Changes to an antibody Fv directed at a bacterial HTH cro/C1-type domain-containing protein

The starting design was an antibody Fv that lay across helices and connecting loops of a bacterial HTH cro/C1-type domain-containing protein. All structures and binding outcomes described here were computed, not measured.

Target: MSIFAKRLKEARQDMGWSQERLGIEIGLEEASASTRMNRYELGKRAPNCDLVQRIAMVLDLPVSYFYAASDEEALLLVMFHRMNAVERQKVMETVRALSVH

Starting design: VH: QVQLVQSGAEVKKPGASVKVSCKASGYNITDDYMNWMRQAPGQGLEWMGWINPARGNATYADKFQGRVTFTLDTSISTAYMELSRLRSDDTAVYYCARARFAGTLYGYLDIWGQGTLVTVSS VL: DVVMTQSPLSLPVTLGQPASISCRSSQSHGLFKDLNFVHWYLQKPGQSPQLLIYEASNRASGVPDRFSGSGSGTDFTLKISRVEAEDVGVYYCMQGMRLPLTFGQGTKLEIK

A model of the two together, with the target as the first chain:
């Protein structure tokens, strides 16, 4: 299963949404929403960039989340997305300080 | 001091709408997600959804989808919850609360408003 | 939806004695396995809920150290080492693992 498919399924389940509900929310036709979303979650098709951006917007996640290879990296990306500007600056300062050995 | 102050109690008839306000002080409401909960008399707490202050988009629990709208007016530091097509089982105390996300994806609620009683009766 | 099951639902306690409230989730984790996703609130009579414990074990600001939380996976516990009169109210656990956010049924603590 592709990393995108894994991340998509996990994020949809965390929202408590069915595949049909998510497909409708991102603008897929109601008649095909469940089937198309299922193909994406099985890794049988990759959504195009425009659709990925819409998925990310609807799930309130950064696009980069869907391509994070490790769970730790994915968690960091989501946490940073949820932060305000002051918190993000503190994170960047901390990371910079730690990377200077 | 961080504080959330809600609008006063409301009495409504079935089929009407109600709009509850939640005024923030001591922090910038664009900094943190605002959540809405309700509590029916003698019952537990129910999450209704939240609004993302950065994007202005809301996420609603399935039960309320299509009947509830969350908005922000940042110029007066106030969040709003509007619930339409009221029924008698919508009688509850409605709460706003600020979310924190330390170590969780969907947060915990550190500061709550005082609650707004909405009574729906014919 | 994640179901949060509290036990007991009614908790009469003698003043000065310990109290323990359990909370069990129907799922062991959300998106990330390592997160503690359970939070505890106290609703005193006639008041709005207030945060006691976040992320299973961290006391919120101003919460006395007689309150402690523990647990992981599906099982979480709130303990009060010595119950005081001001501790009366309804205690709720909440999960922050998945949407919708869900609360336990509540545990009503009373002094007997």
């Amino acid at each position: 299963m592709s990393i995108f498919a894994k991340r998509l399924k996990e994020a949809r389940q965390d929202m408590g949404w069915s595949q049909e509900r998510l497909g409708i929310e991102i603008g897929l036709e109601e008649a095909s929403a469940s089937t198309r979303m299922n193909r994406y979650e099985l890794g049988k098709r990759a959504p195009n960039c425009d659709l990925v951006q819409r998925i990310a917007m609807v799930l309130d996640l950064p696009v980069s989340y869907f391509y994070a290879a490790s769970d730790e990296e994915a968690l960091l990306l989501v946490m940073f997305h949820r932060m305000n500007a002051v918190e993000r600056q503190k994170v960047m300062e901390t990371v910079r300080a730690l990377s200077v050995h | 001091q961080v504080q959330l102050v809600q609008s006063g109690a409301e009495v409504k008839k079935p089929g009407a709408s109600v709009k509850v306000s939640c005024k923030a002080s001591g922090y910038n409401i664009t900094d943190d997600y605002m959540n809405w909960m309700r509590q029916a008399p003698g019952q537990g707490l129910e999450w209704m959804g939240w609004i993302n202050p950065a994007r202005g988009n809301a996420t609603y629990a399935d039960k309320f989808q299509g009947r509830v709208t969350f908005t922000l007016d940042t110029s007066i530091s106030t969040a709003y919850m509007e619930l339409s097509r009221l029924r008698s089982d919508d009688t509850a105390v409605y709460y706003c609360a600020r979310a924190r996300f330390a170590g969780t994806l969907y947060g915990y609620l550190d500061i709550w408003g005082q609650g707004t009683l909405v009574t729906v009766s014919s | 939806d994640v179901v949060m099951t509290q036990s007991p639902l009614s908790l009469p306690v003698t003043l000065g004695q310990p109290a323990s409230i359990s909370c069990r989730s129907s799922q062991s984790h959300g998106l990330f396995k390592d997160l503690n996703f359970v939070h505890w609130y106290l609703q005193k009579p006639g008041q709005s809920p207030q945060l006691l414990i976040y992320e299973a074990s961290n006391r919120a600001s101003g919460v006395p150290d007689r309150f402690s939380g523990s647990g992981s996976g599906t099982d979480f516990t709130l303990k009060i080492s010595r119950v005081e009169a001001e501790d009366v109210g309804v205690y709720y656990c909440m999960q922050g693992m998945r949407l919708p956010l869900t609360f336990g049924q509540g545990t009503k603590l009373e002094i007997k």

Numbering is sequential along each chain. H: and L: mark the binder's heavy and light chains, and unprefixed residues belong to the target. H:Tyr33, H:Asn52 and H:Arg55 converged on Asp60, while CDR-H3 reached Val78, Arg82 and Asp14. The light chain also engaged Asp14, through backbone hydrogen bonds and a salt bridge, and covered the helical residues Asp71, Ala74 and Leu75. Each variant was made from, and compared with, the best design so far, called the working design.

The H:p.Tyr106Phe variant, in CDR-H3, was predicted to be beneficial and became the working design. Either ring rested against Asp14, but with phenylalanine, L:His29 gained a hydrogen bond to Asp14 and L:Leu31 reached Asp71, although H:Tyr33 left Arg82. Removing the hydroxyl may have let neighbouring loops settle better.

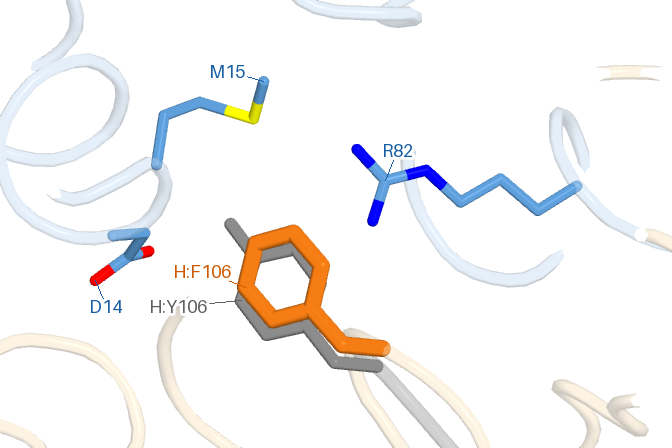
H:p.Tyr106Phe beside Asp14, Met15 and Arg82, with the old side chain gray, the new one orange and target residues blue. Only one of the repeated predictions is pictured each time, with dashes for its possible hydrogen bonds; a bond that most other predictions lack is treated as absent in the text.

With H:p.Phe101Trp in CDR-H3 and L:p.Phe32Lys in CDR-L1, the binder was predicted to grip the target worse. Tryptophan preserved the contact with Arg82, but lysine gave up Ala74 and Leu75 and found no lasting partner. The H:Arg100 salt bridge to Glu87 also disappeared. A charge probably suited the nonpolar patch poorly, although neither change was tested alone.

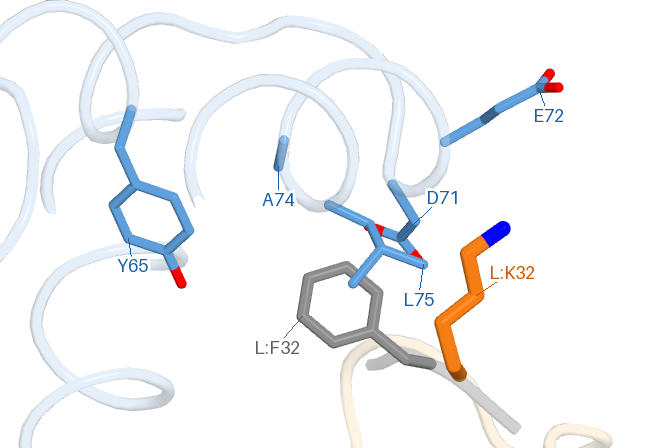
L:p.Phe32Lys near Asp71, Ala74 and Leu75.

With H:p.Arg55Gly in CDR-H2 and L:p.Phe32Pro introduced, computed affinity fell. Glycine lost the arginine's packing against Met57 and its hydrogen bond to that residue's backbone. Proline only grazed Leu75, where phenylalanine had covered Ala74 and Leu75. Either loss could have contributed.

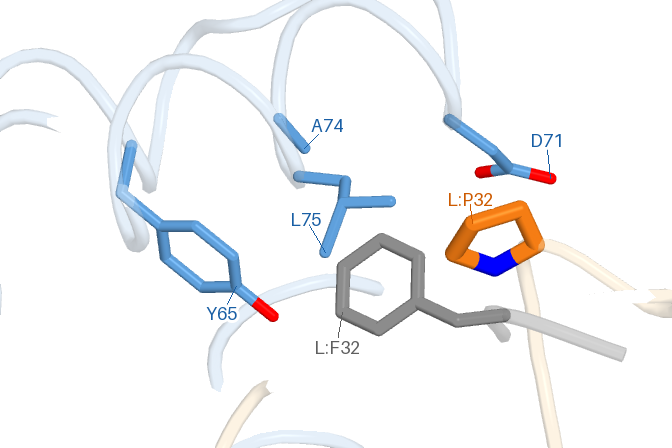
L:p.Phe32Pro with Tyr65, Asp71, Ala74 and Leu75.

Set against the working design, the variant combining H:p.Asn57Tyr in CDR-H2 and L:p.Leu31Thr in CDR-L1 showed superior predicted binding, and both changes were kept. The asparagine had lacked a stable partner, whereas the longer tyrosine lay against Val58 and hydrogen-bonded to Glu25. Threonine traded leucine's contacts with Tyr65 and Asp71 for hydrogen bonds to Asp14 and the Glu10 backbone, while L:His29 released Asp14. Both new residues plausibly helped, but their effects could not be separated.

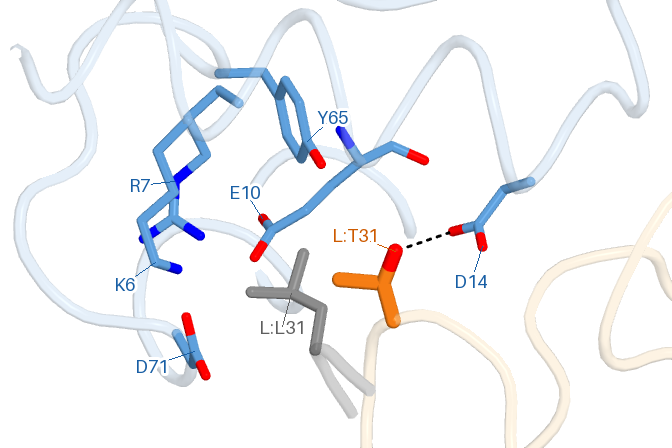
L:p.Leu31Thr among Glu10, Asp14, Tyr65 and Asp71.

H:p.Leu105Met, in CDR-H3, was predicted to leave binding about the same and was not retained. Like leucine, methionine touched Val78 and hydrogen-bonded to Arg82 through its backbone, suggesting that either nonpolar side chain served. The H:Arg100 salt bridge to Glu87, lost with the preceding changes, returned without evident benefit.

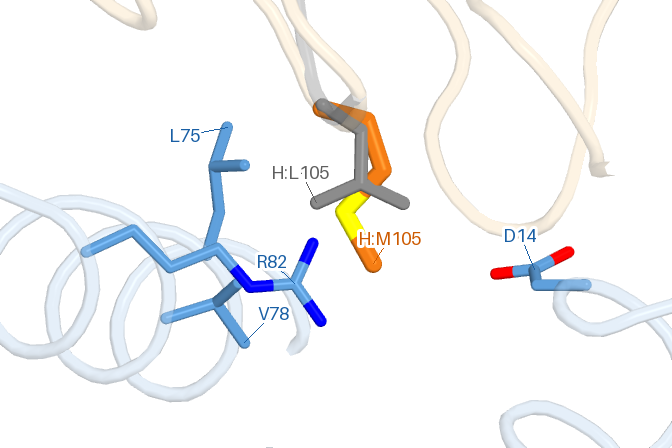
H:p.Leu105Met near Leu75, Val78 and Arg82.

Relative to the working design, H:p.Trp50His in CDR-H2 with L:p.Arg98Tyr in CDR-L3 greatly weakened the modelled association. The tryptophan had only brushed Asp60 and Arg82, whereas the arginine had contacted Gln13 and formed a salt bridge with Asp14. Losing that charge pair was a plausible cause, but the variant could not be placed reliably on the target, leaving its contacts unknown.

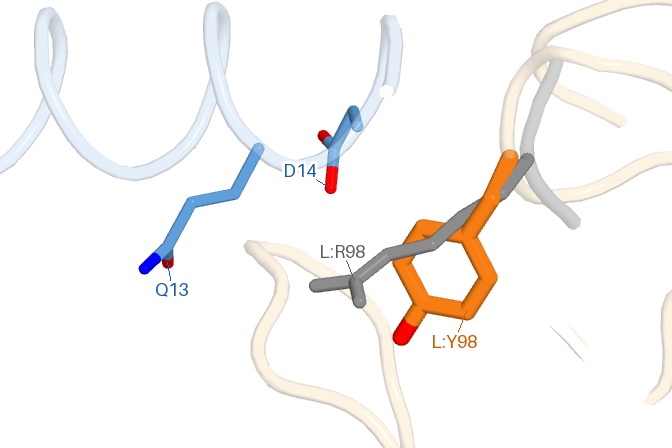
L:p.Arg98Tyr with Gln13 and Asp14.

The variant carrying H:p.Arg55Gly, H:p.Phe106Tyr and L:p.Phe32Ser was predicted to be strongly detrimental. It removed side chains that had held Met57 and the helix around Leu75, and restored the hydroxyl near Asp14. No trustworthy arrangement of the complex emerged, and the damage could not be assigned to any single change.

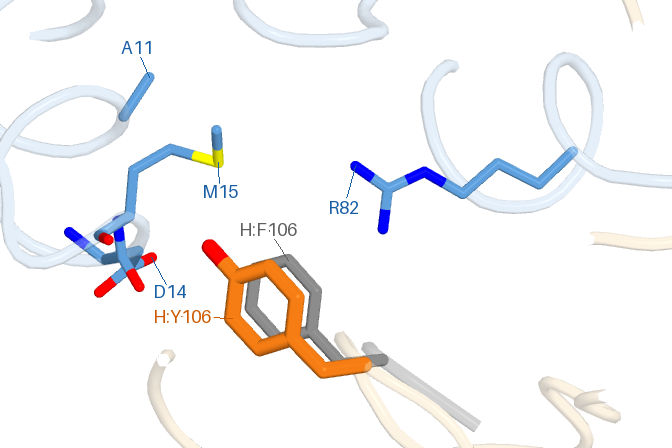
H:p.Phe106Tyr with Ala11, Asp14, Met15 and Arg82.

With H:p.Phe101Asp and the CDR-L3 change L:p.Leu99Gln, the binder's expected grip was far worse. Glutamine preserved leucine's backbone hydrogen bond to Asp14 and its contact with Met15. Aspartate, however, scarcely reached Arg82, against which the ring had rested, and H:Tyr33 lost its packing against Asp60. The contacts made the heavy-chain change the likelier cause.

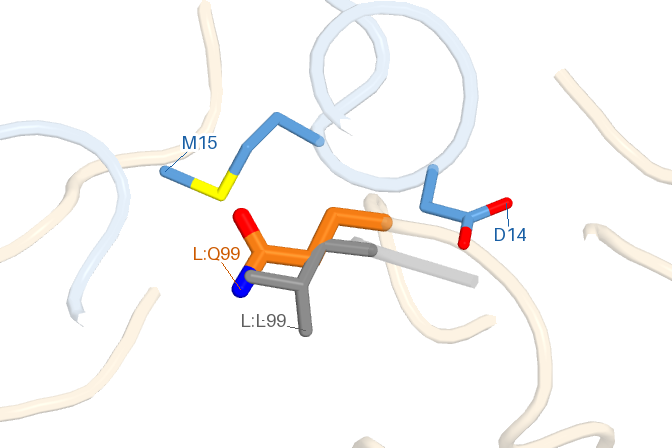
L:p.Leu99Gln beside Asp14 and Met15.

With H:p.Thr30Ile in CDR-H1, H:p.Leu105Met and L:p.Leu99Gly introduced, predicted affinity rose, and all three were carried forward. Neither residue at H:30 engaged the target steadily, and methionine reproduced leucine's contacts. Glycine gave up Met15 but kept the backbone bond to Asp14. Elsewhere, H:Trp50 settled against Arg82, H:Asp32 hydrogen-bonded to Asn84 and H:Arg55 to the Leu61 backbone, while L:Thr31 lost its bond to Glu10. The gain may therefore have been indirect, through a shift in how the binder sat.

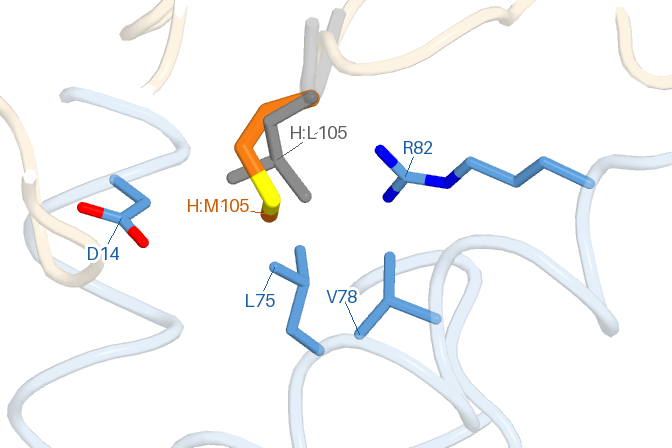
H:p.Leu105Met with Asp14, Leu75, Val78 and Arg82.

Compared with this new working design, the variant combining H:p.Asn52Tyr in CDR-H2 and L:p.Thr31Ser was far inferior in computed binding. Tyrosine still touched Asp60 but lacked the asparagine's hydrogen bond. Serine, despite retaining a hydroxyl, lost threonine's bonds to Asp14 and only skimmed Glu10 and Asp71. Loosening the hold on both aspartates probably explained the decline.

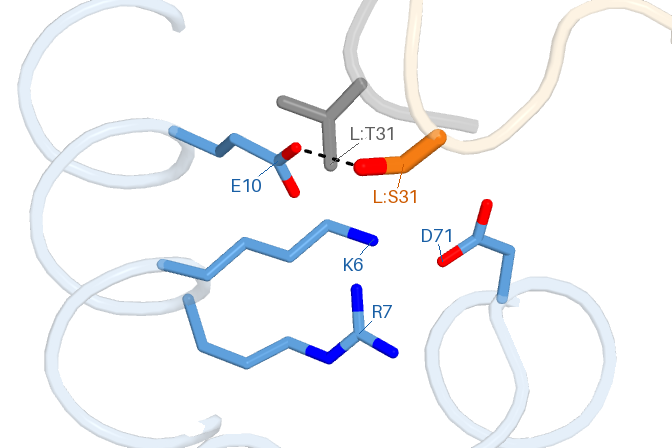
L:p.Thr31Ser near Glu10 and Asp71, with the old binder laid onto the new pose.

On its own, H:p.Phe101Asp was predicted to weaken binding greatly. Phenylalanine had lain against Arg82, whereas aspartate made no persistent contact, and H:Tyr33 also parted from Arg82. An aromatic face can pack along an arginine side chain, and here a short acid apparently could not replace it, despite the complementary charge.

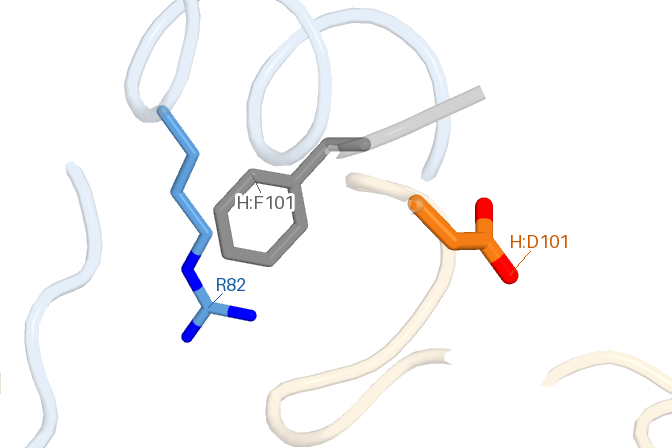
H:p.Phe101Asp with Arg82.

Relative to the working design, H:p.Arg100Gln in CDR-H3, L:p.Phe32His and L:p.Arg98Gln together sharply weakened the predicted association. The neutral glutamines forfeited the salt bridges to Glu87 and Asp14, although L:Gln98 still touched Asp14. Histidine hydrogen-bonded to Asp14 but left Tyr65, Asp71, Ala74 and Leu75. That new bond seemingly could not offset the lost packing and charge pairing.

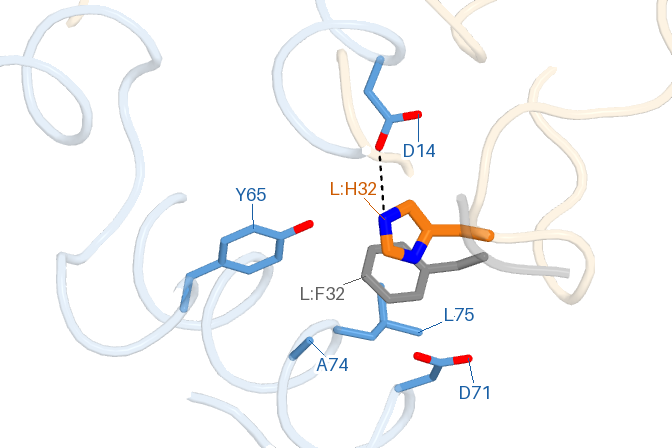
L:p.Phe32His with Asp14, Tyr65, Asp71, Ala74 and Leu75.

The computed verdict on H:p.Asn52Gly was strongly detrimental. Asparagine had packed against and hydrogen-bonded to Asp60, and with glycine no dependable binding position was found. The small amide probably helped anchor CDR-H2, although added backbone flexibility may also have mattered.

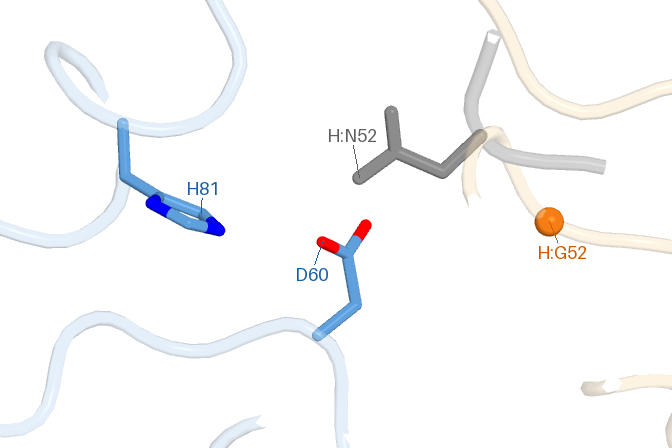
H:p.Asn52Gly with Asp60 and His81.

With H:p.Arg55His, the binder was expected to grip the target about equally well, and arginine stayed in the working design. Histidine kept the contact with Met57 but lost His81, the Asp60 salt bridge and the hydrogen bonds to the Ala56 and Leu61 backbones. Packing against Met57 thus appeared more important than the arginine's polar contacts.

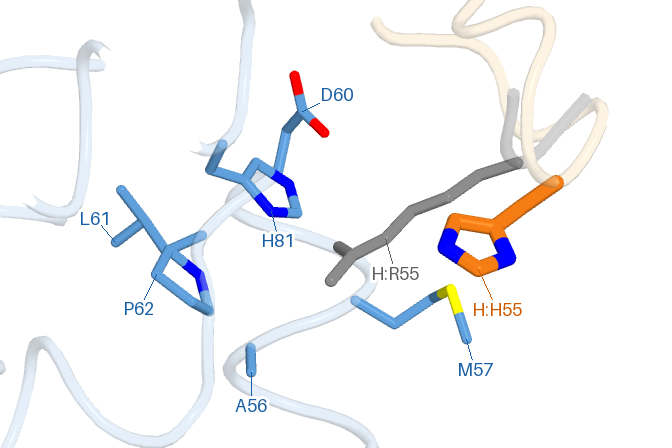
H:p.Arg55His among Ala56, Met57, Asp60, Leu61 and His81.

With L:p.His29Arg and L:p.Thr31Ile introduced into CDR-L1, modelled affinity fell steeply. Arginine formed a salt bridge with Asp14, where histidine had no longer held a partner. Isoleucine, which lacks a hydroxyl, rested against Asp71 and lost threonine's contact with Glu10 and hydrogen bonds to Asp14. H:Arg55 also released the Ala56 and Leu61 backbones. The added charge pair apparently did not compensate.

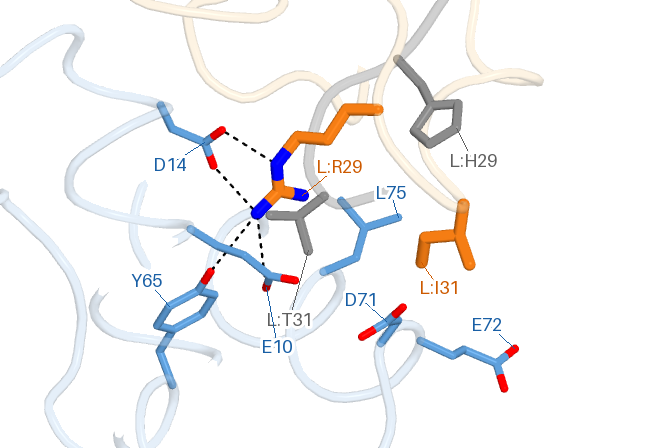
L:p.Thr31Ile and L:p.His29Arg near Glu10, Asp14 and Asp71, with the old binder laid onto the new pose.

The best design overall carried H:p.Thr30Ile, H:p.Asn57Tyr, H:p.Leu105Met, H:p.Tyr106Phe, L:p.Leu31Thr and L:p.Leu99Gly. It was predicted to bind far better than the starting design, with moderate confidence in the modelled interface.

Final design: VH: QVQLVQSGAEVKKPGASVKVSCKASGYNIIDDYMNWMRQAPGQGLEWMGWINPARGYATYADKFQGRVTFTLDTSISTAYMELSRLRSDDTAVYYCARARFAGTMFGYLDIWGQGTLVTVSS VL: DVVMTQSPLSLPVTLGQPASISCRSSQSHGTFKDLNFVHWYLQKPGQSPQLLIYEASNRASGVPDRFSGSGSGTDFTLKISRVEAEDVGVYYCMQGMRGPLTFGQGTKLEIK

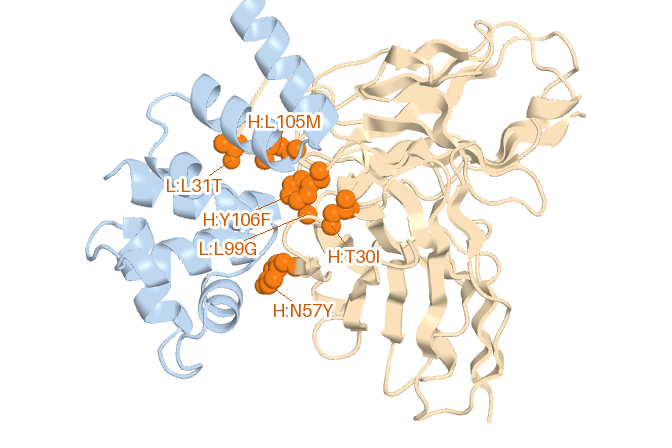
The final complex, with the target pale blue, the binder pale orange and side chains that differ from the start as orange spheres.

Taken together, the predictions favored polar partners for the target's loop aspartates and nonpolar packing against its helices. Single changes supported asparagine at H:52 for Asp60, an aromatic ring at H:101 for Arg82, and phenylalanine over tyrosine at H:106 beside Asp14. Arginine or histidine served at H:55 against Met57, as did leucine or methionine at H:105 against Val78. Combined changes pointed, less certainly, to threonine at L:31 and arginine at L:98 for Asp14, phenylalanine at L:32 for Ala74 and Leu75, and tyrosine at H:57 for Val58, while L:99 appeared to need only its backbone. The predictions disfavored replacing the interface phenylalanines with charged or small polar residues, stripping CDR-H2 contact positions to glycine, and giving up the established hydrogen bonds of H:Asn52 and L:Thr31.